Variants of an antibody Fv against a bacterial glyoxalase

The target was a bacterial glyoxalase: MEKPHGKFVWNELNTRDVEGAKSFLSAALGWTFEAAPMPGFTYWIIKRGDERIGGIFDLNSDEGCKGVPEHWLTYIAVDDVDARLKVALSVGAKEGRPPQDIPGVGRMAVLQQPGGATIAWLTPKPI

The starting antibody Fv was: VH: QITLKESGPTLVKPTQTLTLTCTFSGFKLRPRYTYISWIRQPPGKALEWLALIFGSGSTRNNPSLKSRLTVTKDTSKNQVVLTMTNMDPVDTATYYCARGNINGAFGYWGQGTLVTVSS VL: DIQMTQSPSSLSTSVGDRVTITCRASQGINNSVAWYQQKPGKAPKLLIYEASKLESGVASRFSGSGSGTDFTFTISSLQPEDVATYFCQQTLTSLATFGQGTKLEIK

Folding the sequences together gives this model.
């Protein structure tokens, strides 16, 4: 089994205008979108043909991200989110979303790099 | 109008288990970024963060107290419940629930409830 | 565990005076500091987040500054209603830690 540590594994658009983003990406890139309904909002899976290549998260769906600018969030696989977050904090990162388990996905955290860029770390759930 | 309110016993005996309920309104406990923390303040002392819970059910506990703390939620009732085992007189404090946001600060607090632990 | 050391522990000054309270983190925390006001018997009230950003509805006489390990909270002109305990919080991690507080009184 390949260990994905250190690899980019997902990309997610965080936007306040989901329909506008879908229209733009469809027109510019020919991407299509699959609905993944969630409690209180719809998560959109970005597709290229049959391939699921990323997602769209509605920043308006969670009051805890009020004031967060629109951005692309890159997910990087790590061996242990908690351990890697501790190292990142010691070298100037800031914790955004603390470590938490996401059913069916794995354990993740969101952080800011020292220069301000936002990234996510993910330890995928086995199997 | 966003509100949070703590409820539960105000007097417990040493070794007993404390159960506190935070009832909130004016918002939903969302899966990703909105969370509720339990925070306590012993009389005349600094605030101490205890635990948090997200709408997904994911939790974090203060490592110094981890085995004593359980946080659960009831989404249909807009409630979060703290359970703290083996209470001791040193645990006498005002207990707050508060809503956290992505910047890490707590913008909304309950009024707090004083819990006294004595024989 | 990130410790927040606050000074002074108490301060007595006059209405209209400038008040300065400092907080030092045990490690670099960038701008990850919040400041709170707490009146007796009341819950804390958030005043400042991310070291210098004013919370909505908070009076402009309150301000904050600093980066790294040293942070300052300022009241530009003390008002009678500002009598309270003030404290800082590191917001770098979800394991929030708080300063012990500064009790502010009027002479």
């Amino acid at each position: 089994m390949e260990k994905p540590h250190g690899k980019f594994v997902w990309n997610e658009l965080n936007t306040r205008d989901v329909e506008g983003a879908k229209s733009f990406l469809s027109a510019a890139l020919g991407w299509t979108f699959e609905a993944a309904p969630m409690p209180g909002f719809t998560y959109w899976i970005i597709k290229r043909g049959d391939e699921r290549i990323g997602g769209i998260f509605d920043l308006n769906s969670d009051e805890g991200c009020k004031g967060v600018p629109e951005h692309w969030l890159t997910y990087i696989a790590v061996d242990d989110v908690d351990a890697r977050l501790k190292v990142a904090l010691s070298v100037g990162a800031k914790e955004g979303r603390p470590p938490q388990d996401i059913p069916g996905v794995g354990r993740m955290a969101v952080l800011q790099q020292p220069g301000g860029a936002t990234i996510a770390w993910l330890t995928p759930k086995p199997i | 109008q966003i509100t949070l309110k703590e409820s539960g016993p105000t007097l417990v005996k040493p070794t007993q288990t404390l159960t506190l309920t935070c009832t909130f309104s004016g918002f939903k406990l969302r899966p990703r970024y909105t969370y509720i923390s339990w925070i306590r303040q012993p009389p005349g002392k600094a605030l101490e963060w205890l635990a948090l819970i997200f709408g997904s059910g994911s939790t974090r506990n203060n490592p110094s107290l981890k085995s004593r703390l359980t946080v659960t939620k009831d989404t249909s009732k807009n409630q979060v419940v703290l359970t703290m085992t083996n209470m001791d007189p040193v645990d006498t404090a005002t207990y707050y629930c508060a809503r956290g946001n992505i910047n890490g600060a707590f913008g909304y607090w309950g009024q707090g409830t004083l819990v006294t632990v004595s024989s | 565990d990130i410790q927040m050391t606050q000074s002074p522990s108490s301060l007595s000054t006059s209405v209209g005076d400038r008040v300065t309270i400092t907080c030092r983190a045990s490690q670099g925390i960038n701008n990850s500091v919040a400041w709170y006001q707490q009146k007796p018997g009341k819950a804390p009230k958030l005043l400042i987040y991310e070291a210098s950003k004013l919370e909505s509805g908070v009076a402009s006489r309150f301000s904050g500054s600093g980066s790294g390990t040293d942070f300052t909270f300022t009241i530009s002109s003390l008002q009678p209603e500002d009598v309270a305990t003030y404290f800082c919080q590191q917001t770098l991690t979800s394991l929030a830690t708080f300063g012990q507080g500064t009790k502010l009184e009027i002479k």

The site had two main parts. Heavy-chain CDR-H1 and CDR-H3 met an acidic target loop around D62 to C65, while CDR-H2 and the light chain lay along the target's L89 to D101 stretch, which includes the charged K94, E95 and R97. Numbering is sequential along each chain. All structures and mutation effects were inferred from computational predictions, and none was measured. Each design was compared with the baseline, the best design up to that point.

The first mutation was heavy-chain G104->N, at a CDR-H3 glycine with no consistent target contact. It was predicted to be beneficial and entered the baseline. The asparagine hydrogen-bonded to the backbone of target E95, and light-chain T93 gained contact with that same residue. This extra anchoring probably outweighed the loss of some aromatic packing elsewhere.

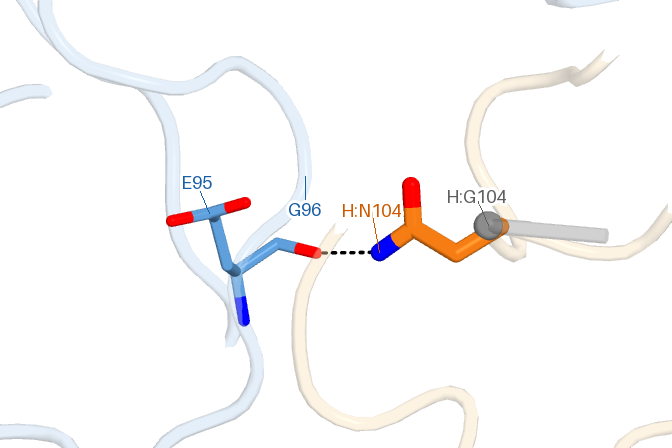
Heavy-chain G104->N is shown with target E95 and G96, the old side chain in gray, the new in orange and target residues in blue. Each close-up shows one of several predicted models, with close polar atoms joined by dashes; only those that persist from model to model count as bonds in the text.

Light-chain T93->S altered a CDR-L3 threonine that rested against target L89 and E95. The change was expected to reduce affinity sharply, so threonine stayed. Serine still reached E95 but lost L89, suggesting that threonine's methyl group supplied valuable hydrophobic contact.

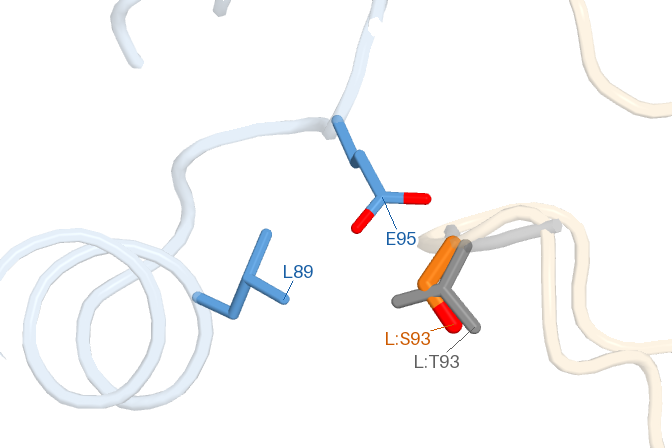
Light-chain T93->S is shown with target L89 and E95.

Heavy-chain T34->N replaced a CDR-H1 residue that hydrogen-bonded to target D62 and the backbone of G64. Predicted to be strongly deleterious, it was dropped. The variant could not be placed reliably on the target. Asparagine is also polar, but its longer amide probably could not reproduce the hydroxyl's geometry.

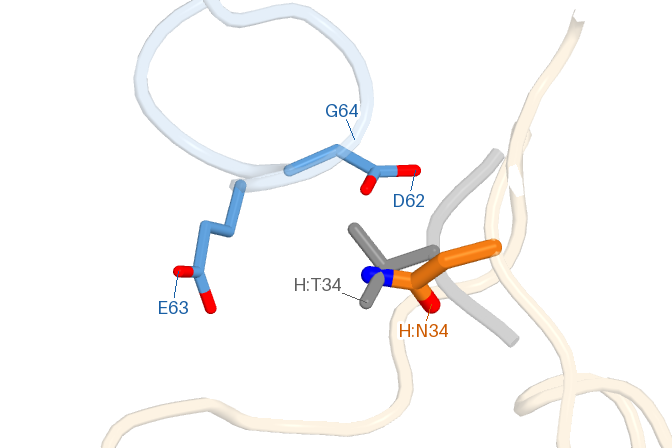
Heavy-chain T34->N appears beside target D62, E63 and G64.

In CDR-H3, heavy-chain I102->L changed a residue that paired backbone to backbone with target G64 and lay against G64, V68 and G96. A large reduction in affinity was expected, and the baseline stood. No dependable binding arrangement emerged. Since the two side chains are isomers, shape, perhaps isoleucine's branch near the backbone, seemed to matter beyond hydrophobicity.

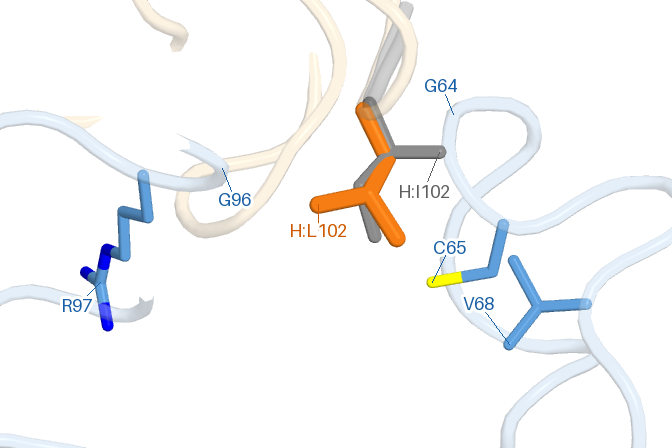
Heavy-chain I102->L is drawn with target residues including G64, V68 and G96.

Heavy-chain Y33->D exchanged a CDR-H1 tyrosine that contacted target D62, G64, C65 and R97, its backbone also bonding to D62. This design was predicted to be highly deleterious and was set aside. Its placement was uncertain, but it plausibly suffered from losing a ring that bridged both parts of the site and from bringing negative charge near D62.

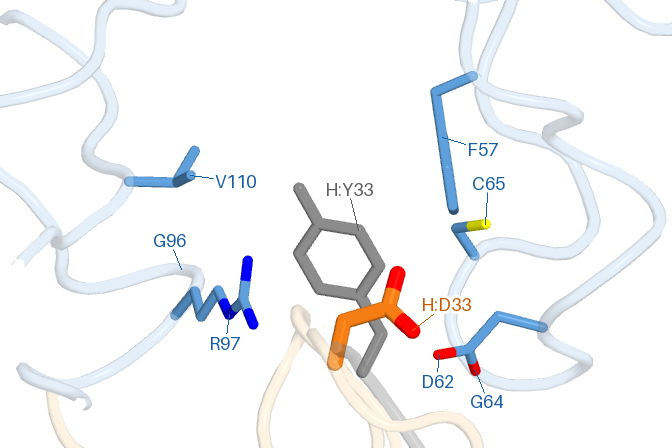
Heavy-chain Y33->D, laid onto the baseline's pose, is shown with target residues including D62, C65 and R97.

Heavy-chain N103->F involved a CDR-H3 residue that only grazed target K94. The prediction was neutral, and asparagine was retained. The ring settled against target V68, and a few contacts formed elsewhere, while light-chain L92 lost target L89. The gains and loss may have cancelled.

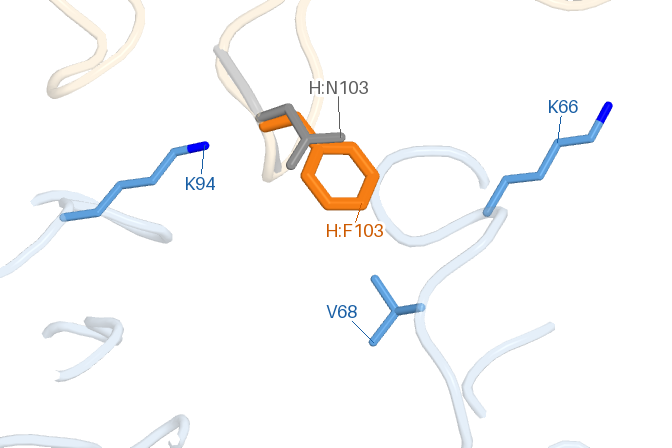
Heavy-chain N103->F appears with target K66, V68 and K94.

Heavy-chain P31->N replaced a CDR-H1 proline in marginal contact with target D62, R97 and Q100. It was expected to reduce affinity greatly and was not kept. No trustworthy complex was obtained, and such light contacts did not explain the loss. Asparagine may have disturbed the loop that positioned heavy-chain R32, Y33 and T34.

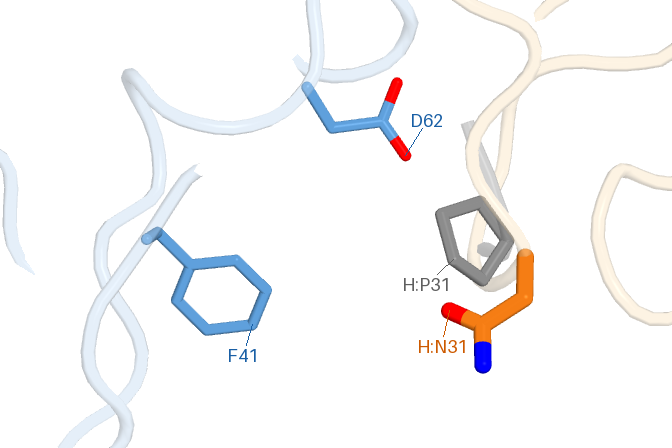
Heavy-chain P31->N is shown with target F41 and D62.

In CDR-H2, heavy-chain S56->E changed a serine hydrogen-bonded to target Q100. The mutation was expected to enhance affinity and was carried forward. Glutamate formed a salt bridge with target R97, which also gained hydrogen bonds to the backbone of heavy-chain P31 and R32. The positive charges of target R97 and heavy-chain R32 no longer sat close together, so the acid probably both added an attraction and eased a repulsion.

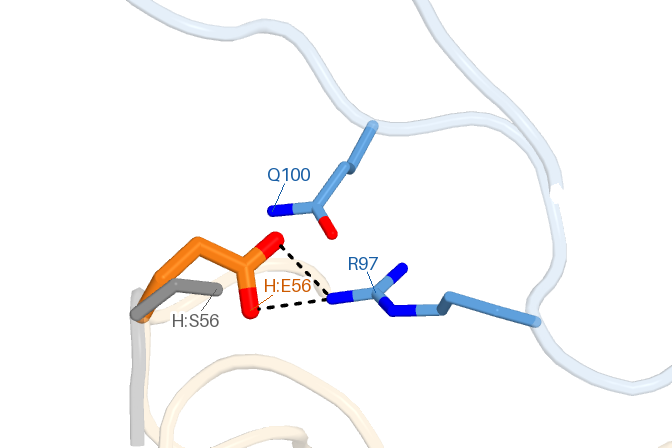
Heavy-chain S56->E is drawn beside target R97 and Q100.

Heavy-chain R60->N altered a CDR-H2 arginine that formed a salt bridge with target E95 and leaned on P98. It was predicted to be deleterious, leaving the baseline unchanged. Asparagine made no lasting target contact, presumably lacking both the reach and the charge.

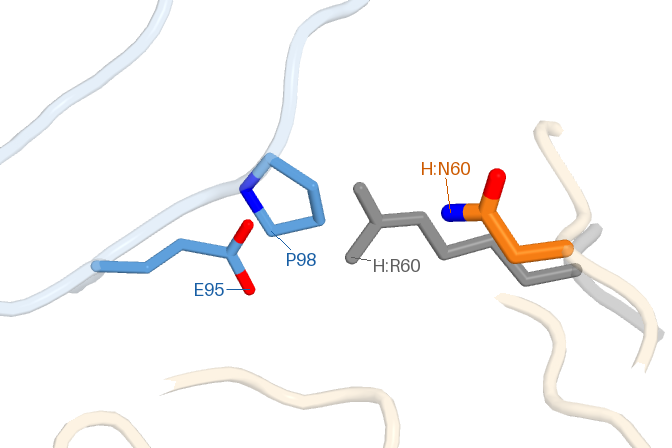
Heavy-chain R60->N appears with target E95 and P98.

Heavy-chain R32->H replaced a CDR-H1 arginine that formed a salt bridge with target E12, touched F57 and bonded through its backbone to D62 and R97. Expected affinity fell steeply, so arginine remained. The variant had no reliable docked position. Histidine, shorter and mostly uncharged, probably could not sustain the pairing with E12.

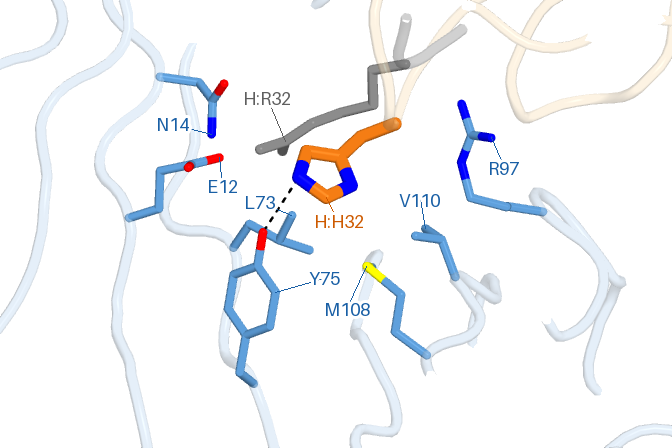
Heavy-chain R32->H is shown with target residues including E12, Y75, R97 and M108.

Heavy-chain P31->G changed the CDR-H1 proline, whose backbone by then bonded to target R97. This was predicted to be beneficial, and the design became the baseline. Glycine itself only brushed target D62 and R97, but heavy-chain R32 gained packing against target R97 and M108, while heavy-chain R30 shifted from target S61 and D62 to G40. Glycine may have let the loop adopt a shape that neither proline nor asparagine suited.

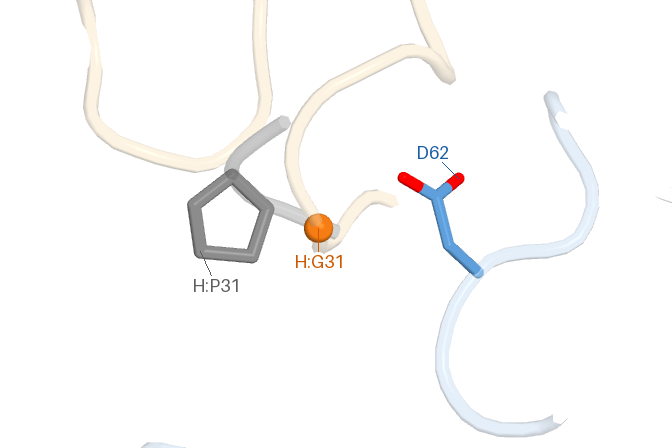
Heavy-chain P31->G is drawn beside target D62.

Heavy-chain N101->F changed a CDR-H3 asparagine lying against target G64. The prediction was strongly deleterious, and the mutation was discarded. The modelled complex was too uncertain to interpret, though a bulky ring may have crowded the closely approaching target loop.

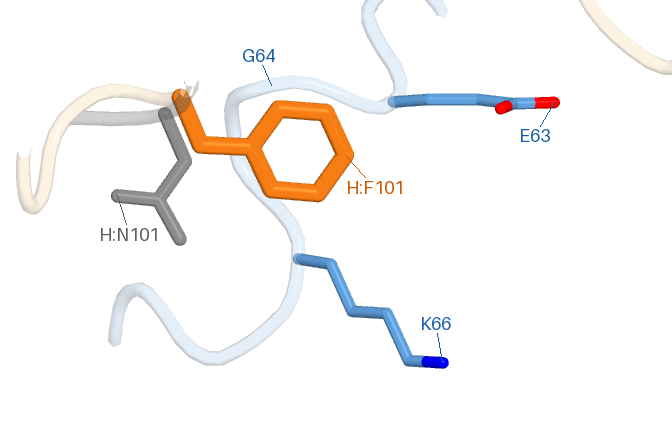
Heavy-chain N101->F appears with target E63, G64 and K66.

Heavy-chain I102->D replaced the CDR-H3 isoleucine, whose steady contact in this baseline was its backbone hydrogen bond with target G64. It was expected to reduce affinity severely and was not adopted. No convincing placement was found. Aspartate and leucine can both make backbone bonds, so isoleucine's side chain likely helped seat the loop, with charge a possible further penalty here.

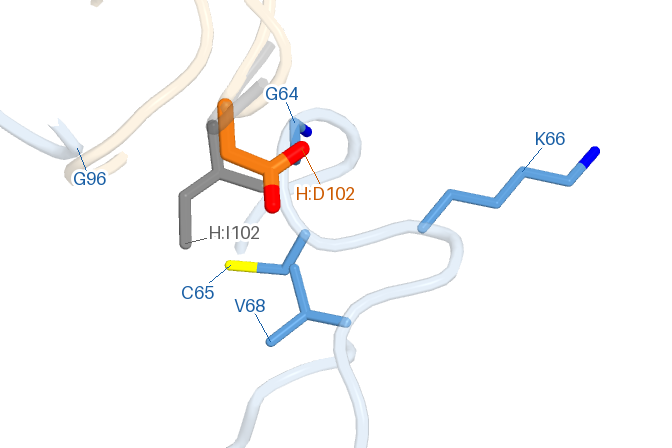
Heavy-chain I102->D is shown with target residues including G64, V68 and G96.

Light-chain N30->I altered a CDR-L1 asparagine hydrogen-bonded to the backbone of target G92. It was predicted to be neutral, so the baseline held. Isoleucine rested against G92 instead, and heavy-chain N103 lost a hydrogen bond to target K94. The new packing apparently made up for the lost polar contacts.

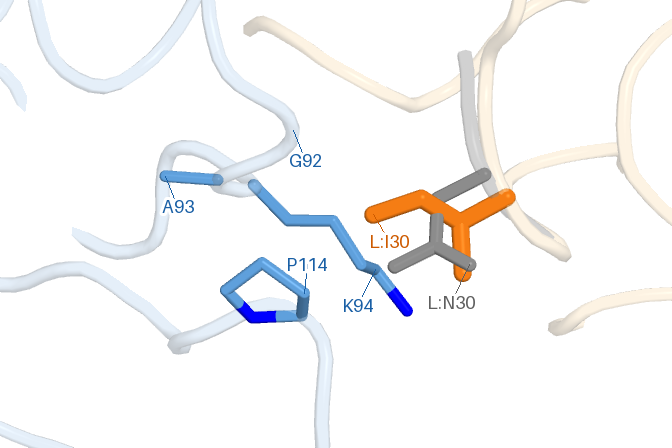
Light-chain N30->I is drawn with target G92, A93, K94 and P114.

The best design overall carried heavy-chain P31->G/S56->E/G104->N, together expected to enhance affinity greatly over the start: VH: QITLKESGPTLVKPTQTLTLTCTFSGFKLRGRYTYISWIRQPPGKALEWLALIFGEGSTRNNPSLKSRLTVTKDTSKNQVVLTMTNMDPVDTATYYCARGNINNAFGYWGQGTLVTVSS VL: DIQMTQSPSSLSTSVGDRVTITCRASQGINNSVAWYQQKPGKAPKLLIYEASKLESGVASRFSGSGSGTDFTFTISSLQPEDVATYFCQQTLTSLATFGQGTKLEIK

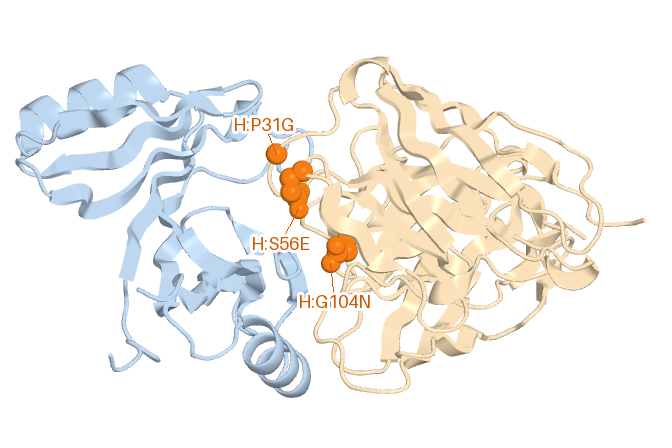
The final complex is shown with the target pale blue, the binder pale orange and the side chains that differ from the start as orange spheres.

For this target, the predictions favored a closely fitted grip on its D62 to C65 loop, using an aromatic ring at heavy-chain 33, threonine at 34, a compact asparagine at 101 and isoleucine at 102. They also favored complementary charges, with heavy-chain R32 facing target E12, heavy-chain R60 facing target E95 and heavy-chain E56 facing target R97. Glycine was preferred at heavy-chain 31, an amide reaching the target backbone at heavy-chain 104, and threonine at light-chain 93 against target L89.

The predictions argued against shortening those arginines, placing acids at heavy-chain 33 or 102, adding bulk at heavy-chain 101 or putting asparagine at heavy-chain 31. Even conservative swaps at heavy-chain 34 and 102 and light-chain 93 were predicted to be costly, whereas hydrophobic replacements at heavy-chain 103 and light-chain 30 were tolerated without gain.